# Mutating a nanobody against a bacterial GFA family protein

Target, a bacterial GFA family protein: MKRTGSCLCGAVRVSVDAAATDLGACHCARCRKWSGGPLMELECGSDVKFEGFENIEVFKSSDWAERGFCKVCGSHLFIKSVESGEYGIPPGLFDSDKGIDFNRQVFFDKKPDYYSFSNTTRNITSEYIYEHFPQARDENT

Starting nanobody (VHH): QVQLVESGGALVQPGGSLRLSCAASGFDVALYIIRWYRQAPGKEREWVAGMLSFHFLTSYEDSVKGRFTISRDDARNTVYLQMNSLKPEDTAVYYCNVDIDGSYWGQGTQVTVSS

Predicted structure:
């Protein structure tokens, strides 16, 4: 699905032709520290277009991931795979919320007790993830 | 009805490329780990690659790392296996798989790598 949006101050605009509609939340410690809550993101592939690129700062948060933000207003713009160049983009940046379905939570056993979502979601634990993707243990402990 | 249908298998020369497709119905590929397996004649089925479509979670069997790439298209509810630098030892029937309330498999697609 095509989506457009911006950071809070408007200095950075984003356009995506093929954003996923399935929304997930990550409760791991890194994502919560970066986001101030669970990281919610849409998978947007590698073909993401930015206007105002000079206002984007990038923080390499691990060997595998970069996190981008607007240097003017601080809005968190993306998490990006170093290997594949694929983007996860917070849905709050987009002008429209149409067609978004919040249906999955990952690292669910890492979620603090002070919040819960009432949505019906598939809840995926860290142990299930580590069993199938052992490399994830190093990133989220 | 959970169904998986593989396609794209062909005869190719060593060094060639193929893209396999796994069309899914009855569930959303974004919510589950989708896996590719392969089975060569006279051998047991072996795991090749897996994907959970969130946070870039993918994994590959060592002999295919750097040559094979798993990906998905949510609009088509389809998972792909891009196979590059193919070798004769990659010759097999390729299956996709998902575990939900049980284990589900497609019918398989034949890949043959020979000169």
């Amino acid at each position: 699905m095509k989506r457009t949006g911006s950071c809070l101050c408007g200095a950075v605009r984003v356009s995506v032709d093929a954003a996923a509609t399935d929304l997930g939340a990550c409760h791991c410690a890194r994502c919560r520290k970066w986001s101030g809550g669970p990281l919610m993101e849409l998978e947007c592939g590698s073909d993401v277009k930015f206007e105002g690129f000079e206002n984007i700062e990038v923080f390499k948060s691990s060997d595998w991931a970069e996190r981008g933000f607007c240097k003017v207003c601080g809005s968190h713009l993306f998490i990006k795979s170093v290997e594949s160049g694929e983007y996860g983009i917070p849905p709050g940046l987009f002008d429209s919320d149409k067609g978004i379905d919040f249906n999955r939570q990952v690292f669910f056993d890492k979620k603090p007790d002070y919040y819960s979502f009432s949505n019906t979601t598939r809840n995926i634990t860290s142990e299930y993830i580590y069993e199938h993707f052992p490399q994830a243990r190093d990133e989220n402990t | 009805q959970v169904q998986l249908v593989e396609s794209g298998g062909a005869l190719v020369q060593p060094g060639g490329s193929l893209r396999l497709s796994c069309a899914a119905s009855g569930f959303d590929v974004a919510l589950y780990i989708i896996r590719w397996y392969r089975q060569a004649p006279g051998k047991e089925r072996e795991w090749v690659a897996g994907m959970l479509s969130f946070h870039f979670l993918t994994s590959y069997e060592d002999s295919v790392k750097g040559r094979f790439t798993i990906s998905r298209d949510d609009a088509r509810n389809t998972v792909y296996l891009q196979m590059n630098s193919l070798k004769p030892e990659d010759t097999a029937v390729y299956y996709c798989n998902v575990d939900i309330d049980g284990s589900y498999w497609g019918q398989g697609t034949q890949v043959t790598v020979s000169s």

The site combined a strand surface of the target, including C26, E41, E43, I79, R104 and V106, with helical residues such as Y128, I129 and H132. The nanobody engaged it mainly through CDR1 and CDR2. Residues are numbered sequentially along each chain, not by an antibody scheme.

All structures and binding outcomes here were computed, not measured. Each step mutated the best nanobody so far, called the reference, and was compared with it.

## L52R

Given L52R, the variant was expected to fall far short of the reference in binding. In CDR2, L52 had packed against target I124 and F133, whereas the arginine variant yielded no reliable bound structure. A long, charged side chain probably suited this hydrophobic patch poorly.

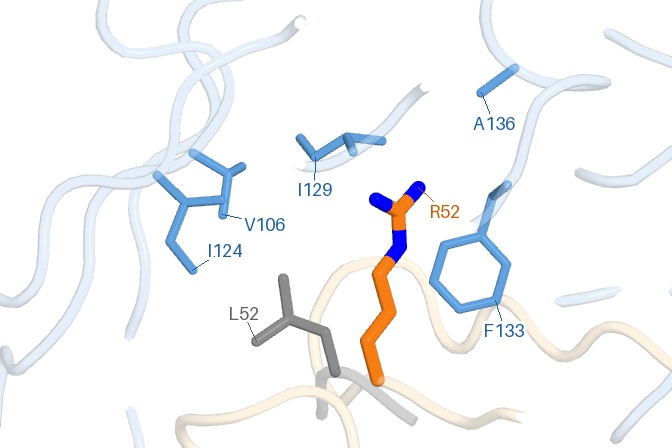
L52R near target I124 and F133, with the old side chain gray, the new one orange and target residues blue. Here and below, any dashes link polar atoms that lie close in one sampled model; a bond that most other predictions lack is treated as absent in the text.

## F54V

With F54V, the prediction was looser binding. The CDR2 phenylalanine had spanned target G24, A25, C26, E41, R104 and V106, but valine reached only the last two. New contacts elsewhere, including a salt bridge from framework R72 to target E43, apparently could not replace the ring.

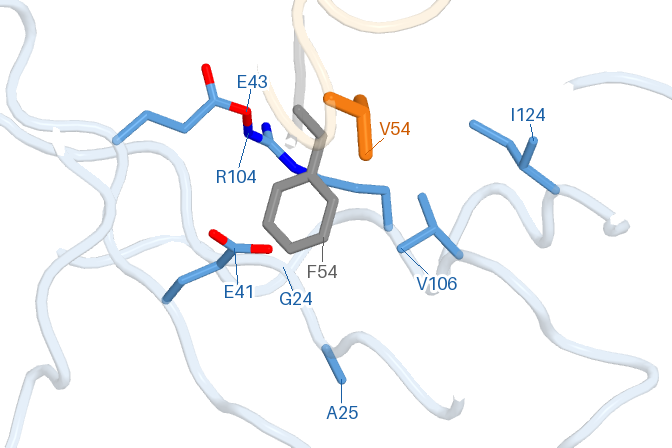
F54V with target G24, A25, E41, R104 and V106.

## F54T/H55Y

The modelled interface of F54T/H55Y was worse than the reference's. T54 hydrogen-bonded to target E43 and R104 but covered less surface than phenylalanine. Y55 packed on target C26 and V106, without histidine's hydrogen bonds to E41 and E43. Either mutation could have contributed.

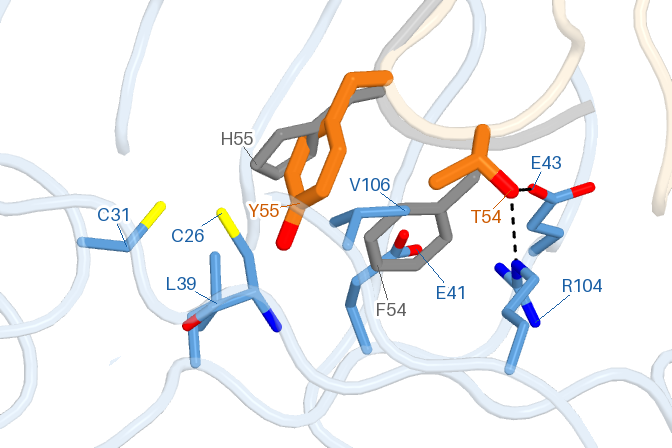
F54T/H55Y with target C26, E41, E43, R104 and V106.

## L31R/T58S

L31R/T58S was computed to be strongly unfavorable for binding. In CDR1, R31 formed a salt bridge with target D101 but gave up leucine's packing on R104, whose positive charge may have disfavored another arginine. In CDR2, S58 lacked the backbone hydrogen bond to target Q135. The two effects could not be separated.

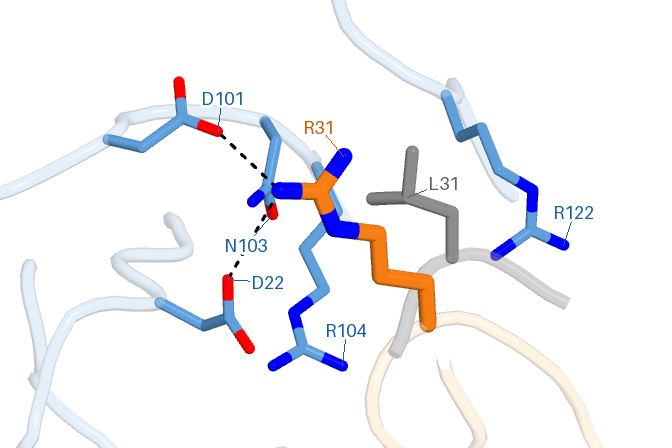
L31R with target D101, N103, R104 and R122.

## D28T

D28T was predicted to leave affinity about unchanged. The CDR1 aspartate had lain near the like charge of target D22, which threonine only grazed. Relieving that repulsion seemed to matter little, and the mutation was not retained.

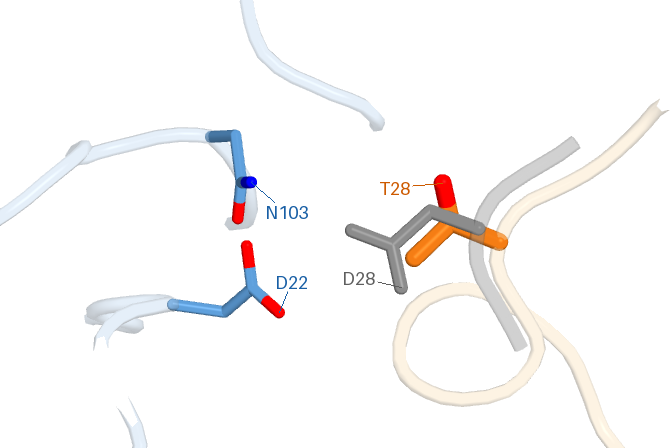
D28T beside target D22 and N103.

## M51Y/L52F

Predicted binding strength for M51Y/L52F seemed level with the reference, which was kept. Position 51 remained marginal to the interface, while F52 added target V106 and I129 to leucine's contacts. Binder A30 and L31, however, lost packing on target D22 and N103, so gains and losses may have cancelled.

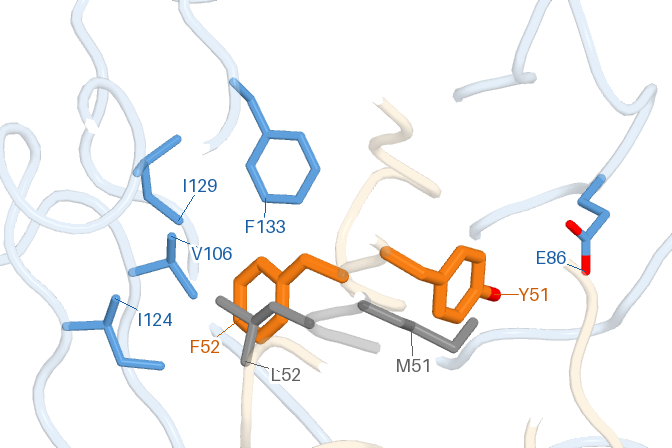
M51Y/L52F with target E86, V106, I124, I129 and F133.

## L57I

Given L57I, the variant was expected to bind less well than the reference. In CDR2, leucine had touched both target I129 and F133, whereas isoleucine kept only F133. Branching closer to the backbone presumably fitted less well, even though binder L52 picked up the contact with I129.

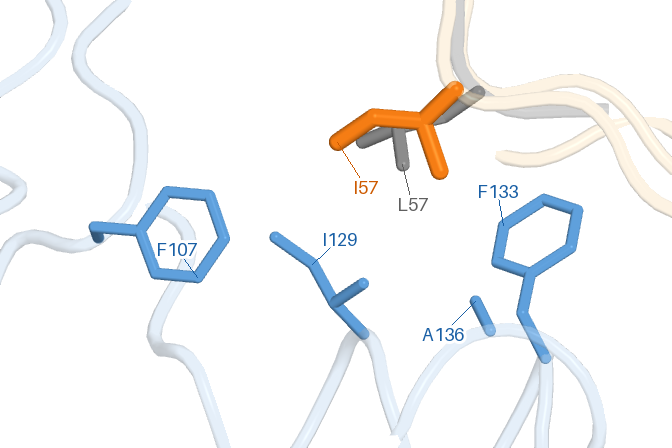
L57I near target I129 and F133.

## M51Q/T58L

With M51Q/T58L, modelled binding held roughly steady, and neither mutation was kept. Q51, like methionine, only brushed target F133. L58 preserved the hydrogen bond to target Q135, as suited a bond made through the backbone.

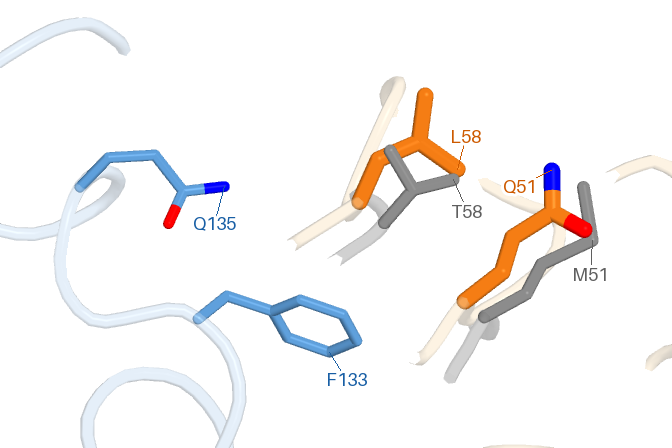
M51Q/T58L with target F133 and Q135.

## A30V/I33V

The modelled interface of A30V/I33V was better than the reference's, and this CDR1 pair was carried forward. V30 still packed on target D22 but lost the backbone hydrogen bond to R104. V33 met target Y128, H132 and F133, just as isoleucine had. These contacts did not explain the gain, and neither mutation was tested alone.

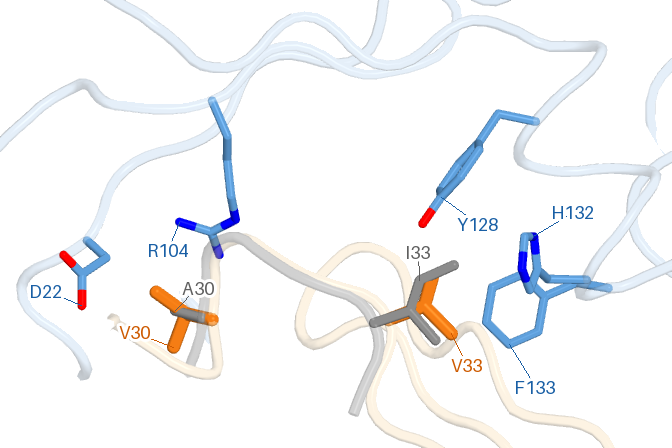
A30V/I33V with target D22, R104, Y128, H132 and F133.

## H55Y/F56M

H55Y/F56M was computed to be highly unfavorable for binding. Y55 packed on target C26, C31 and F107 but again lacked the bonds to E41 and E43. M56 kept target S81, E86 and Y87 while losing I79 and K80. Binder S53, L57 and S59 also lost contacts, suggesting that the pair disturbed CDR2 more widely.

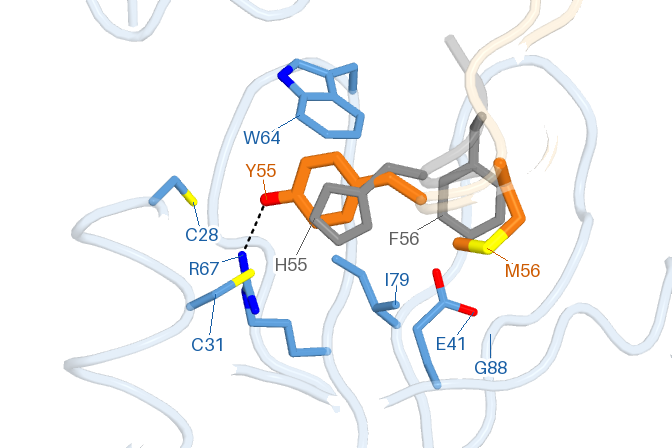
H55Y/F56M with target C31, E41, W64 and I79.

## L31I/S53G

L31I/S53G was predicted to reduce affinity. Both positions retained their backbone hydrogen bonds, to target R122 and R104 respectively, but I31 no longer packed on target N103. That loss, or the flexibility glycine brought to CDR2, might have accounted for the decline.

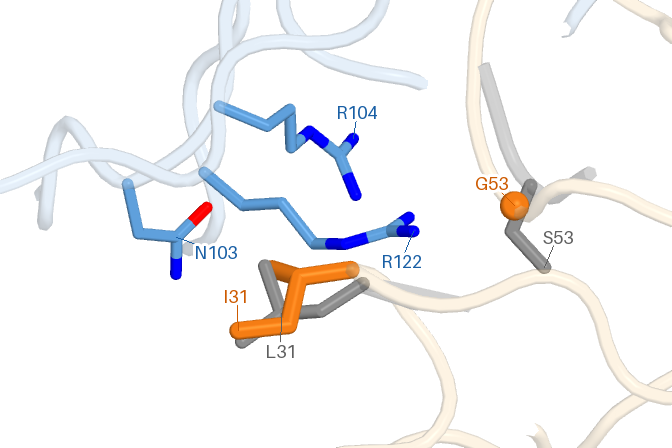
L31I/S53G with target N103, R104 and R122.

## L52F

Predicted binding strength for L52F was higher than for the reference, which this variant replaced. Phenylalanine kept target I124 and F133 and also reached R104 and V106, probably filling the space between strands and helix more completely. Its earlier neutral result had come alongside M51Y and before A30V/I33V, and either difference could have mattered.

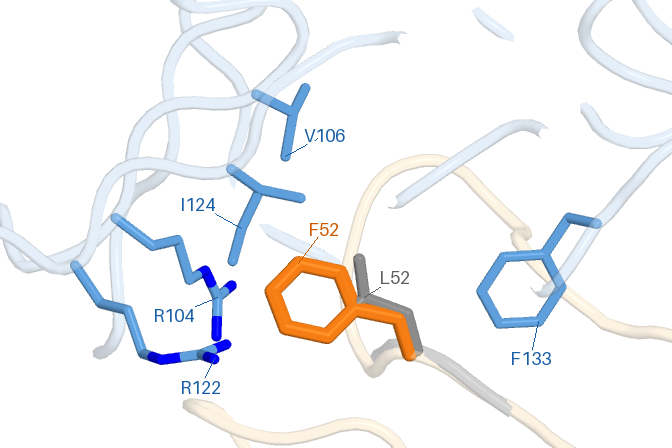
L52F with target R104, V106, I124 and F133.

## R35Y/F52H

Given R35Y/F52H, the variant was expected to fall well below the reference in binding. In CDR1, Y35 kept arginine's hydrogen bond to target H132 and also packed against it. H52 retained only target F133, losing R104, V106 and I124. The smaller, more polar ring was the likelier cause, although it was not isolated.

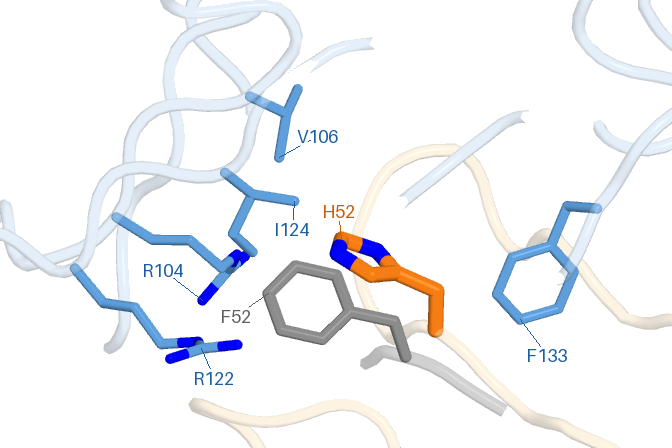
F52H with target R104, V106, I124 and F133.

## F54N

With F54N, the prediction was much looser binding. No dependable bound structure emerged once this small polar residue replaced the ring lying across the target's strands. Together with the valine and threonine variants, this suggested that position 54 needed a broad hydrophobic surface.

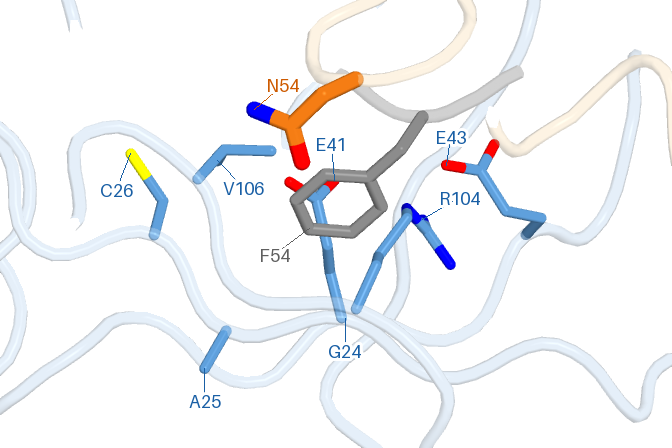
F54N with target G24, A25, C26, E41, R104 and V106.

## H55L

The modelled interface of H55L improved on the reference, and the mutation was adopted. Leucine kept the packing on target C26 and the backbone bond to E43, and exchanged the hydrogen bond to E41 for packing on E41 and I79. Binder F56 also gained contact with target E43. Nonpolar fit apparently outweighed the lost bond, while tyrosine may have been too bulky to sit the same way.

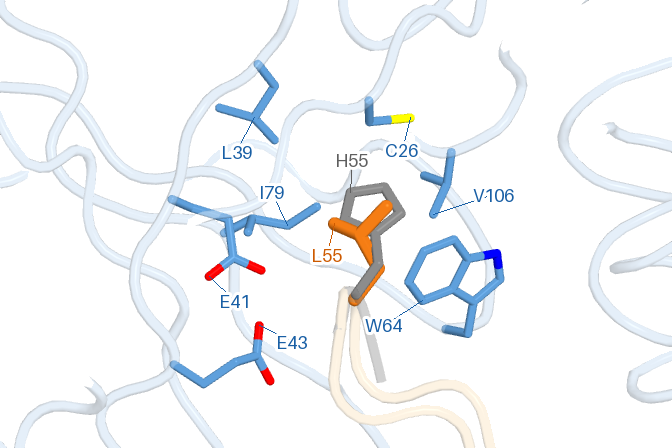
H55L with target C26, E41, E43 and I79.

## F56Y/T58L

F56Y/T58L was computed to be unfavorable for binding. Y56 kept only target S81 and E86, losing E43, W64, I79, K80 and Y87, and binder F52 lost its packing on target R104. L58 preserved the backbone bond to target Q135 and had been tolerated in an earlier pair, so the added hydroxyl at position 56 was the more plausible cause.

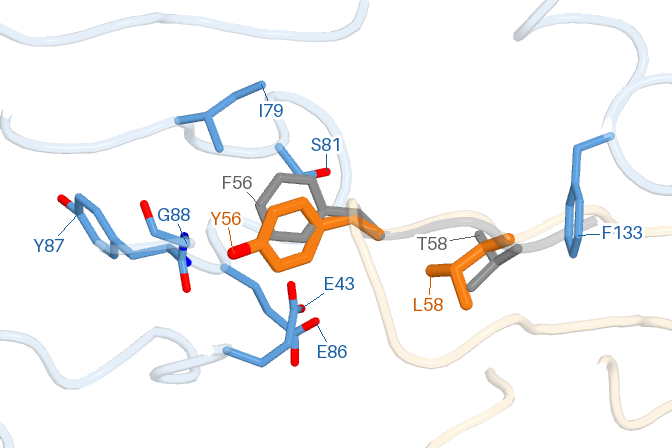
F56Y/T58L with target E43, I79, S81, E86 and Y87.

## The resulting design

The best design carried A30V/I33V/L52F/H55L. It was predicted to bind far better than the starting nanobody, with a confidently modelled interface.

Final sequence: QVQLVESGGALVQPGGSLRLSCAASGFDVVLYVIRWYRQAPGKEREWVAGMFSFLFLTSYEDSVKGRFTISRDDARNTVYLQMNSLKPEDTAVYYCNVDIDGSYWGQGTQVTVSS

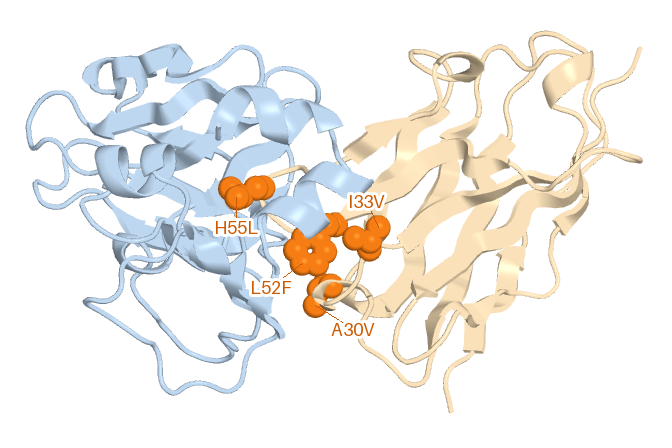
The final complex, with the target pale blue, the nanobody pale orange and side chains that differ from the start as orange spheres.

## What the target wanted from a binder

The predictions favored a hydrophobic CDR2 with a particular shape at each position. Phenylalanine suited position 52, between target V106, I124 and F133; position 54, across G24 to C26 and R104; and position 56, against W64, I79 and Y87. Leucine suited position 55, against target C26 and I79, and position 57, against I129 and F133.

In CDR1, the predictions favored valines at 30 and 33 as a pair, with L31 retained against target N103 and R104. Hydrogen bonds from binder L31, R35, S53, T58 and S59, to target R122, H132, R104, Q135 and H132 respectively, surrounded the hydrophobic core. Positions 28 and 51 appeared permissive.

The computed results argued against arginine at 52, small or polar residues at 54, and isoleucine at 57. Histidine at 52, tyrosine at 55 and replacements of L31 or F56 were also disfavored, though only within pairs. New salt bridges repeatedly appeared in variants with weaker predicted binding, so close nonpolar packing seemed the better guide for this site.